# Minibinder design against a Proteus mirabilis DUF943 family protein

The starting design is a 63-residue minibinder with an N-terminal strand followed by helices. It has no reliably placed pose on its target, a DUF943 family protein from Proteus mirabilis. All structures here are modeled, so every effect on binding is a prediction rather than a measurement.

Target sequence: TYTTSILVEDFTITDYGKIIWWKNNQDVLDKKYDLFKNKNSLFLISIWNYGDGYLEEGKYDRLCFTEIKSNKKCIEKDKVMSIMYSLNEEEIRIGNSAYIKDKNGSFIKKDKDTNTTITVVPNA

Starting binder sequence: NAKIIQIGKAKSKFTKEQKRLLRILKRLKKEKGDKELYNILKDILQVDPERVKELMEKHGIKV

Predicted starting complex, target first:
Amino acid sequence: TYTTSILVEDFTITDYGKIIWWKNNQDVLDKKYDLFKNKNSLFLISIWNYGDGYLEEGKYDRLCFTEIKSNKKCIEKDKVMSIMYSLNEEEIRIGNSAYIKDKNGSFIKKDKDTNTTITVVPNA
Amino acid sequence: NAKIIQIGKAKSKFTKEQKRLLRILKRLKKEKGDKELYNILKDILQVDPERVKELMEKHGIKV
């Protein structure tokens, strides 16, 4: 598989804060959970808010964690962000915004219509 | 500070976002063969396999 879902609580609300969190935590999390799939050329990480906690799937479109041994293994879908690596490019998506990691390690925001870019999070 | 509650594999019944499929197709088409792309999209979109196949065929990718 190429995907990992991460369920979080108390996540920062700004795009800047989310990207900083990813930069600060990605290596530790990869070492512990193999997020980058042994440095594969492709991975997708999706981060979701815990919200009101685990529920049964019911008749609803809920995100359900397959390894939990309980009927209450699903959450309401409330996405925080996703990180996709493919074609040697790392892209972070938050809401309707997309951010690309440049060759210096800084994340720059893409404008869908104009390709206008601005540096959002410099490489530390 | 963010608290991590769970890390793992997750699935859902549906996705409403054809835009998500198109974005993923654009990034992966040159990298993977059509069969491998189907399996990747099934995993990433976390939706009904028949819908993945339908959307791939709509965009000219044979399974």

Each variant is built on the running best, initially the starting design.

## The binder strand and nearby positions

K3A with I4F: predicted binding deteriorates versus the running best. These mutations remove a charge from the binder strand and enlarge a hydrophobic side chain. Neither design has a dependable pose, so contacts cannot explain the loss.

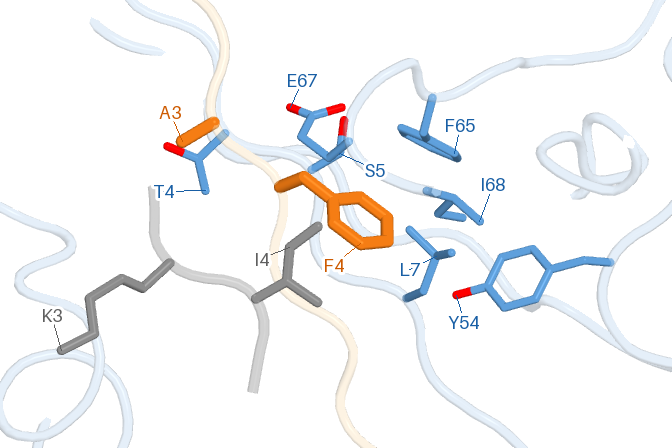
Binder K3A and I4F near target L7 and F65, with the old binder laid onto the new pose, old side chains gray, new ones orange and target residues blue. Only one of the repeated predictions is pictured each time, with dashes for its possible hydrogen bonds; the description keeps to bonds found in a majority of the models.

For G8K with A10F, the computed result is a loss relative to the running best. The strand glycine becomes a long cationic residue and an alanine in the following loop becomes aromatic, but the pose remains uncertain.

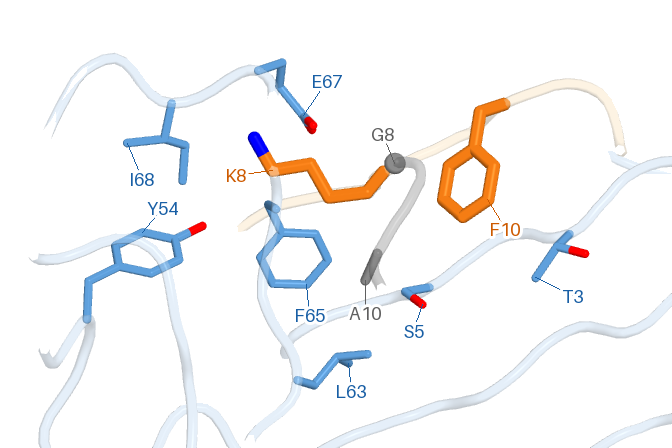
Binder G8K and A10F with target S5, L63, F65 and E67.

The G8N and F14E variant is dropped, as it is predicted to bind worse. An amide in the strand and an acid replacing the loop's aromatic ring make the binder more polar without settling it on the target.

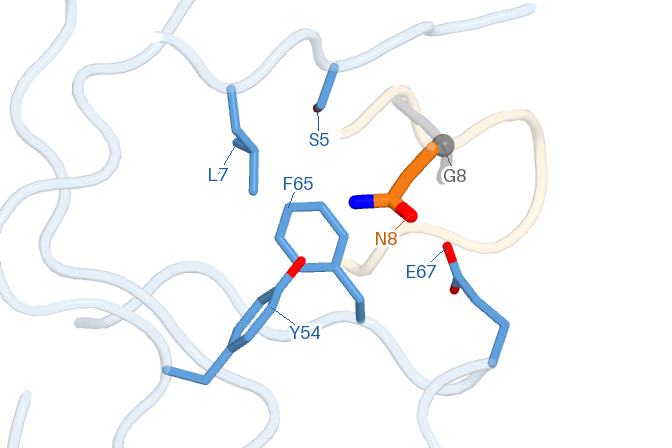
Binder G8N with target S5, L7 and F65.

Per the model, binding after I4T and G8I moves downward. Both new residues are beta-branched, a shape that generally suits strands, yet no trustworthy interface appears.

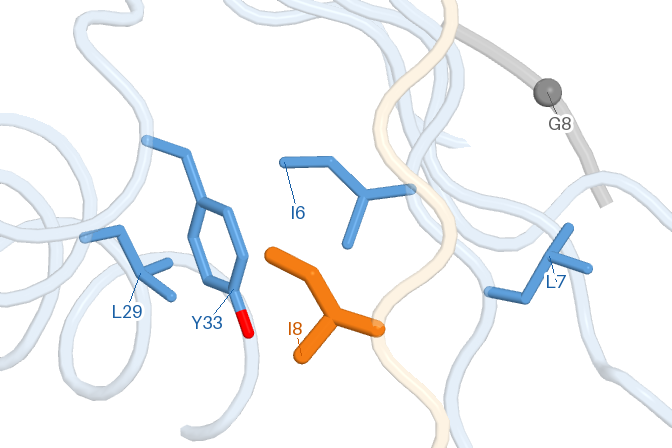
Binder G8I with target I6, L7, L29 and Y33, the old binder laid onto the new pose.

In this model, G8S with E36F appears to leave the binder worse at binding. The strand gains a small hydroxyl and the second helix trades an acid for a ring. Placement is still too uncertain to suggest a cause.

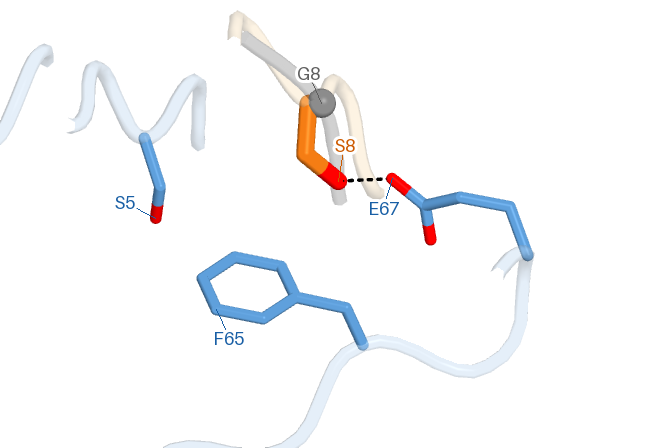
Binder G8S with target S5, F65 and E67.

Carrying G8M and F14M, the binder is impaired in predicted binding. Flexible hydrophobic side chains in the strand and loop also leave the pose unresolved. Every variant replacing binder G8 fares worse, suggesting a need for glycine's small size or flexibility, although each includes a second mutation.

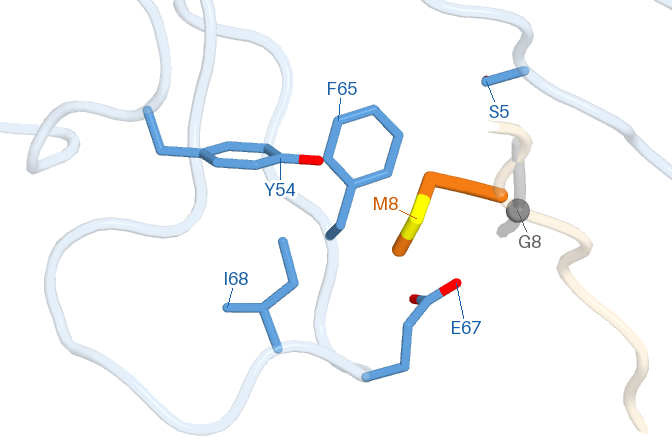
Binder G8M with target S5, Y54, F65 and I68.

K13N with F14R: predicted binding holds about steady. The loop's positive charge shifts along by one residue and its aromatic ring disappears, with no clear pose emerging. The starting design remains the running best.

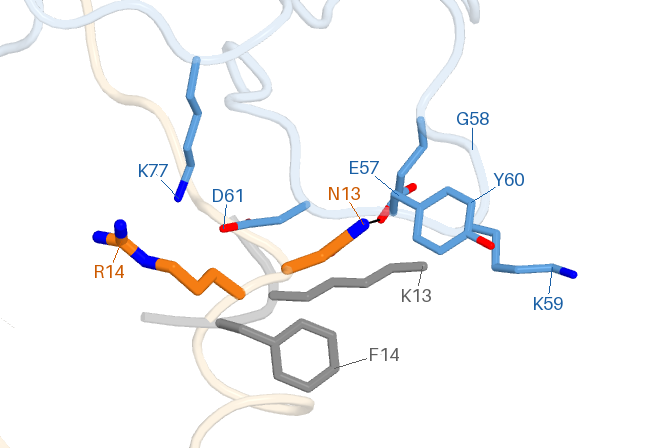
Binder K13N and F14R with target E57 through D61 and K77.

## The second helix

For I44M with L45Y, both in the binder's second helix, the computed result is a large gain, and both mutations carry forward. The binder now has a defined pose, with M44 resting against target T3, L42, F43, L44 and M84. Binder Y45 makes no consistent contact. Methionine's long, unbranched side chain plausibly fits this mostly hydrophobic patch better than isoleucine, though the pair does not isolate its contribution.

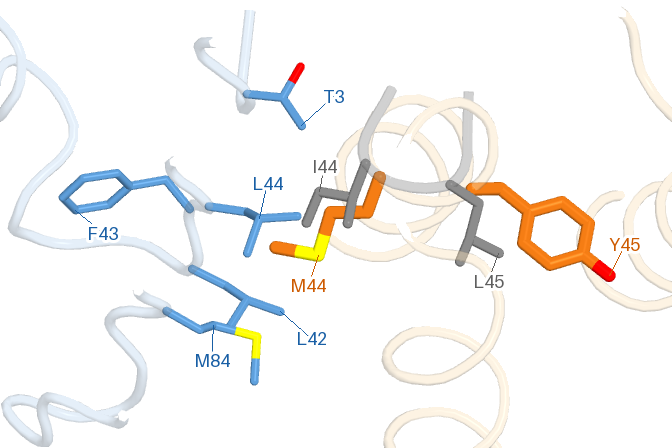
Binder I44M and L45Y with target T3, L42, F43, L44 and M84.

The A2P and M44F variant is predicted to bind better and becomes the running best. Binder P2 touches target F11 and W21, as alanine does. Binder F44 keeps methionine's partners and adds target Y2, which binder N39 now also meets. The ring may cover the patch more fully, while proline may stiffen the binder's N-terminus; either could contribute.

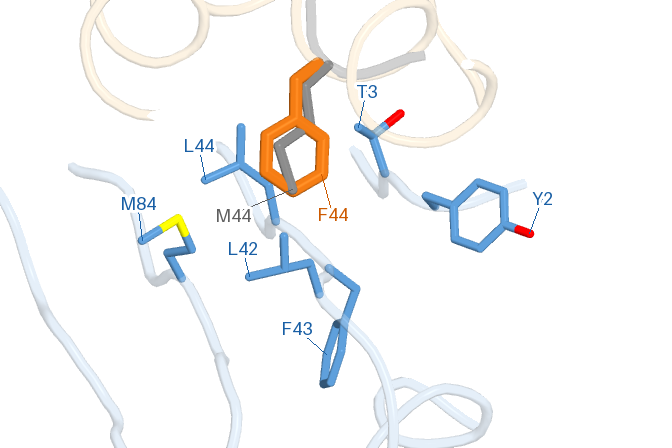
Binder M44F with target Y2, T3, L42, F43, L44 and M84.

## The strand pairing around target L7

Per the model, binding after Q6K and A10P moves neither up nor down appreciably, so the running best stays. Binder position 6 keeps its backbone hydrogen bond to target L7, but trades a hydrogen bond to target Y54 for a salt bridge with target E67. In the loop, binder P10 adds target S5 and C64 to alanine's L63 and F65 contacts, and binder S12 bonds to target D61. However, binder K9 and K11 lose contacts with target T66, including backbone hydrogen bonds, which may cancel the gains.

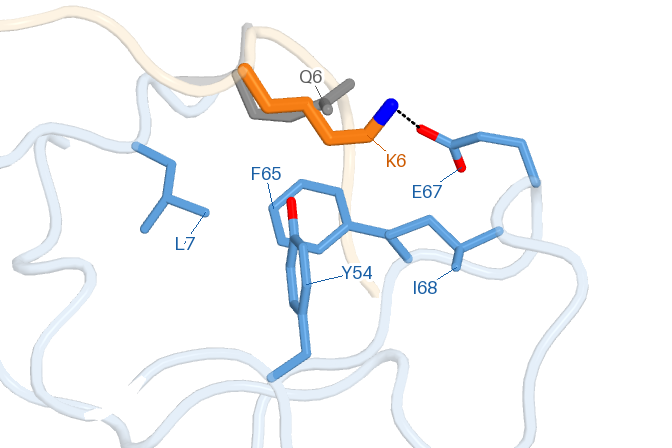
Binder Q6K with target L7, Y54 and E67.

In this model, Q6L with E36L leaves binding about the same, and neither is kept. Leucine preserves position 6's contacts with target L7, F65 and I68 but cannot hydrogen-bond to Y54. Helix position 36 touches target Y2 either way. Binder K9 gains a backbone hydrogen bond to target E67, while binder I5 and N39 lose touch with target V8 and Y2, respectively.

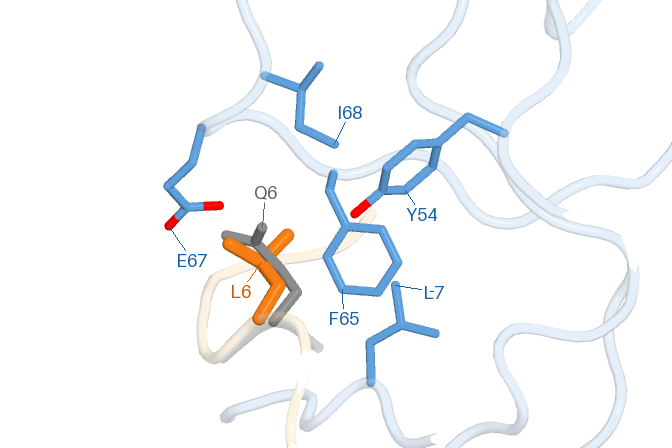
Binder Q6L with target L7, Y54, F65 and I68.

Carrying Q6K and Y45L, the binder is improved in predicted binding and becomes the running best. Binder K6 again exchanges the target Y54 bond for the E67 salt bridge, while lying along target L7, F65 and I68. Lysine's hydrocarbon stem and charged tip seem suited to a hydrophobic surface bordered by an acid. Binder position 45 returns to leucine and has no lasting contact in either form. The contacts point toward K6, but an indirect benefit from L45 remains possible.

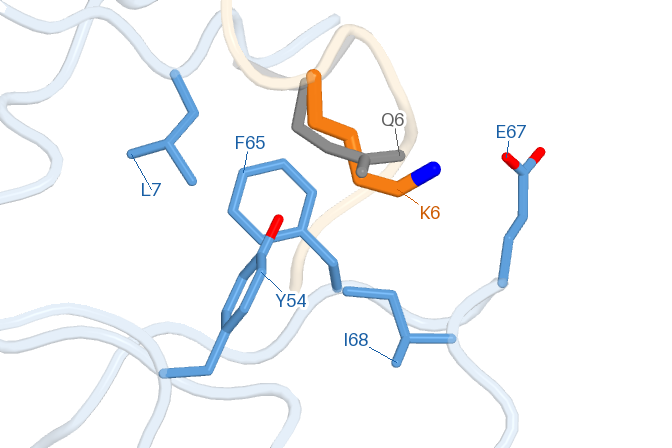
Binder Q6K with target L7, Y54, F65, E67 and I68.

## Contacts across the helices, loop and strand

K13E with D43W: predicted binding deteriorates sharply versus the running best. Binder K13 lies against target E57 and bonds to the backbone of G58. Glutamate makes a backbone hydrogen bond to E57 instead, but brings like charges together. In the second helix, tryptophan still touches target Y2 but loses aspartate's hydrogen bonds to target T1 and the Y2 backbone. Binder I4 also parts from target W21. Repulsion and lost polar contacts probably both matter.

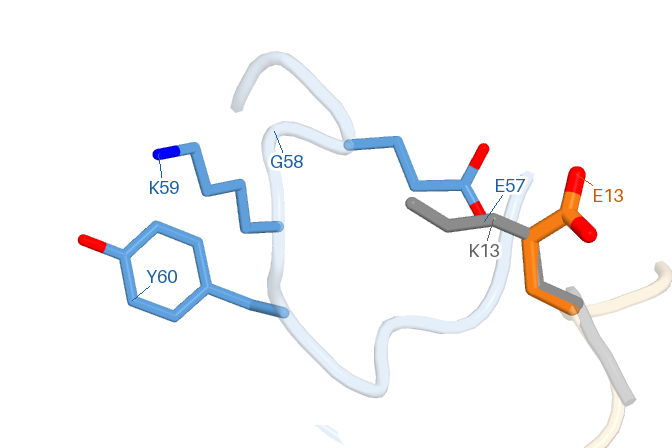
Binder K13E with target E57, G58, K59 and Y60.

For V47P with R51Y, the computed result is a large loss. Binder R51, in the third helix, lies across target L44, M84 and R93, hydrogen-bonds to S82 and forms a salt bridge with E91. Tyrosine retains only the M84 contact, and removing the like charge near target R93 apparently does not compensate. Binder P47 keeps the backbone bond to target K79 but touches L44 instead of W48, and proline may also strain the second helix.

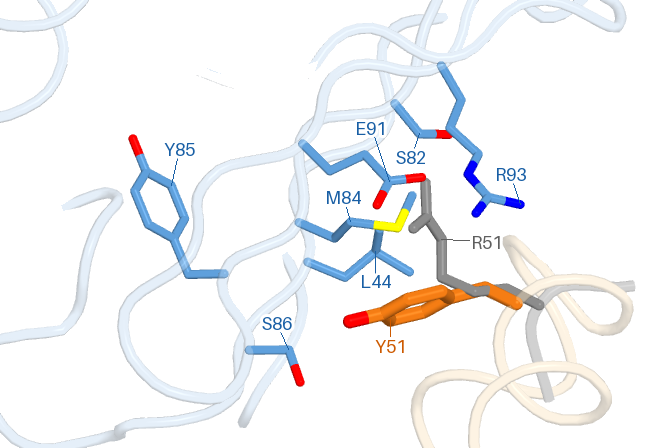
Binder R51Y with target L44, S82, M84, E91 and R93.

The K6Q and F44L variant is dropped, with far worse predicted binding. Binder Q6 regains the bond to target Y54 but gives up E67 and I68. Binder L44 fails to hold any of phenylalanine's contacts, while binder V47 loses target W48 and K79, and binder I4 loses target W21. Given the uncertain poses with isoleucine at binder position 44, this suggests that shorter, branched side chains fit the patch poorly, although the lost salt bridge may share responsibility.

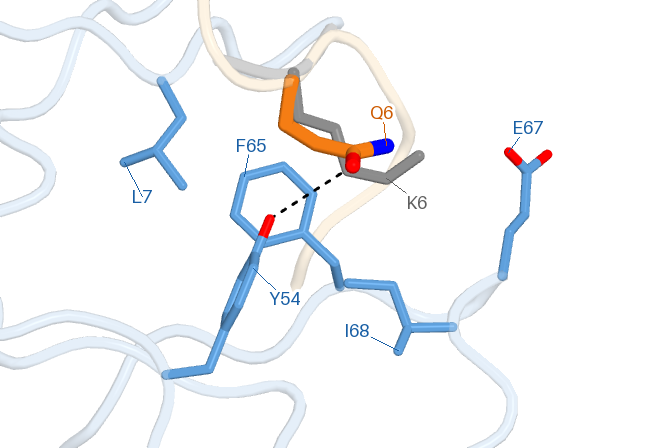
Binder K6Q with target L7, Y54, E67 and I68.

Per the model, binding after I40L and D43Q stays roughly level, and the running best is retained. In the second helix, binder L40 meets target Y2 and L42 just as isoleucine does. Binder Q43 keeps the hydrogen bond to the target Y2 backbone but loses the one to T1, while binder E36 gains a bond to target Y2. Some hydrophobic contacts with target I6 and M84 disappear without an evident net cost.

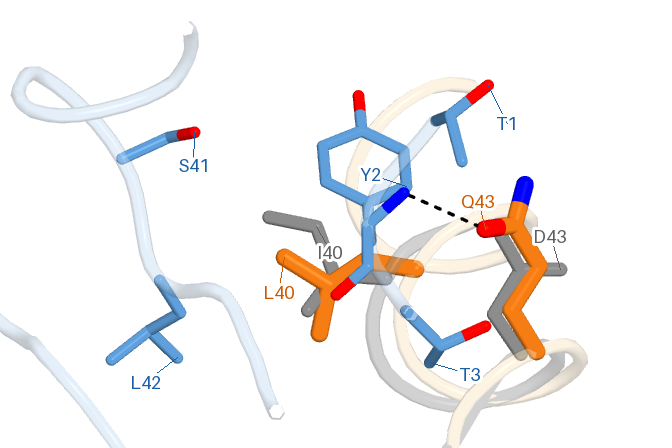
Binder I40L and D43Q with target T1, Y2 and L42.

In this model, I5V with K9Y appears to leave binding no better or worse, so neither carries forward. Binder V5 preserves the strand's backbone bond to target L7 and its contacts with L7, V8, E9 and Y50. In the loop, binder Y9 keeps the backbone bonds to target T66 and adds packing against T1 and T66. Both positions bond through their backbones, which may explain their tolerance.

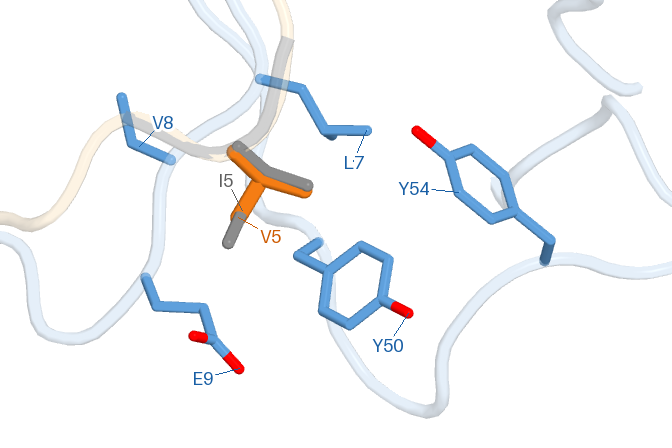
Binder I5V with target L7, V8, E9 and Y50.

## The whole interface

The overall best is the design produced by Q6K with Y45L. It differs from the start by A2P, Q6K and I44F, has a confidently modeled interface and is predicted to bind far better.

Final binder sequence: NPKIIKIGKAKSKFTKEQKRLLRILKRLKKEKGDKELYNILKDFLQVDPERVKELMEKHGIKV

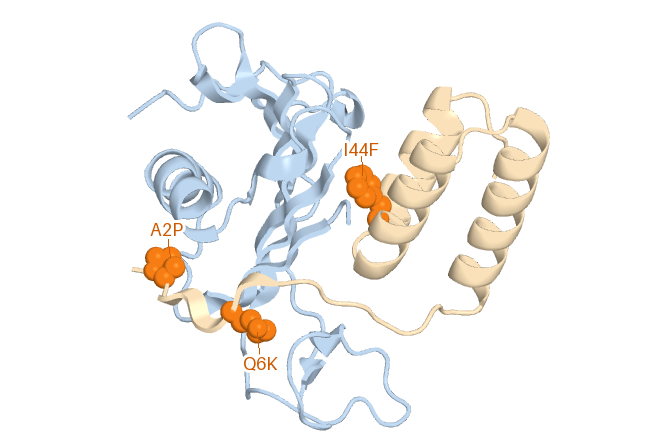
The final complex, with the target pale blue, the binder pale orange and side chains that differ from the start shown as orange spheres.

The predictions favor a binder that pairs its strand with the backbone of target S5, L7 and E9, continues that bonding through its loop to C64 and T66, and sets a helix against the patch around target L42, F43, L44 and M84. Binder position 44 appears central to that patch: phenylalanine features in the best design, and methionine also engages it. Lysine is favored at binder position 6, beside target E67.

Around these sites, the best model keeps binder K13 near target E57, binder V47 against target W48, and binder R51 reaching target S82 and E91. Binder position 43 suits a hydrogen-bonding side chain, aspartate or glutamine, facing the target Y2 backbone, while conservative hydrophobic swaps at binder positions 5 and 40 appear tolerated.

With the caveat that all mutations come in pairs, the predictions argue against replacing binder G8, or placing an acid at 13, tryptophan at 43, leucine or isoleucine at 44, proline at 47 or tyrosine at 51.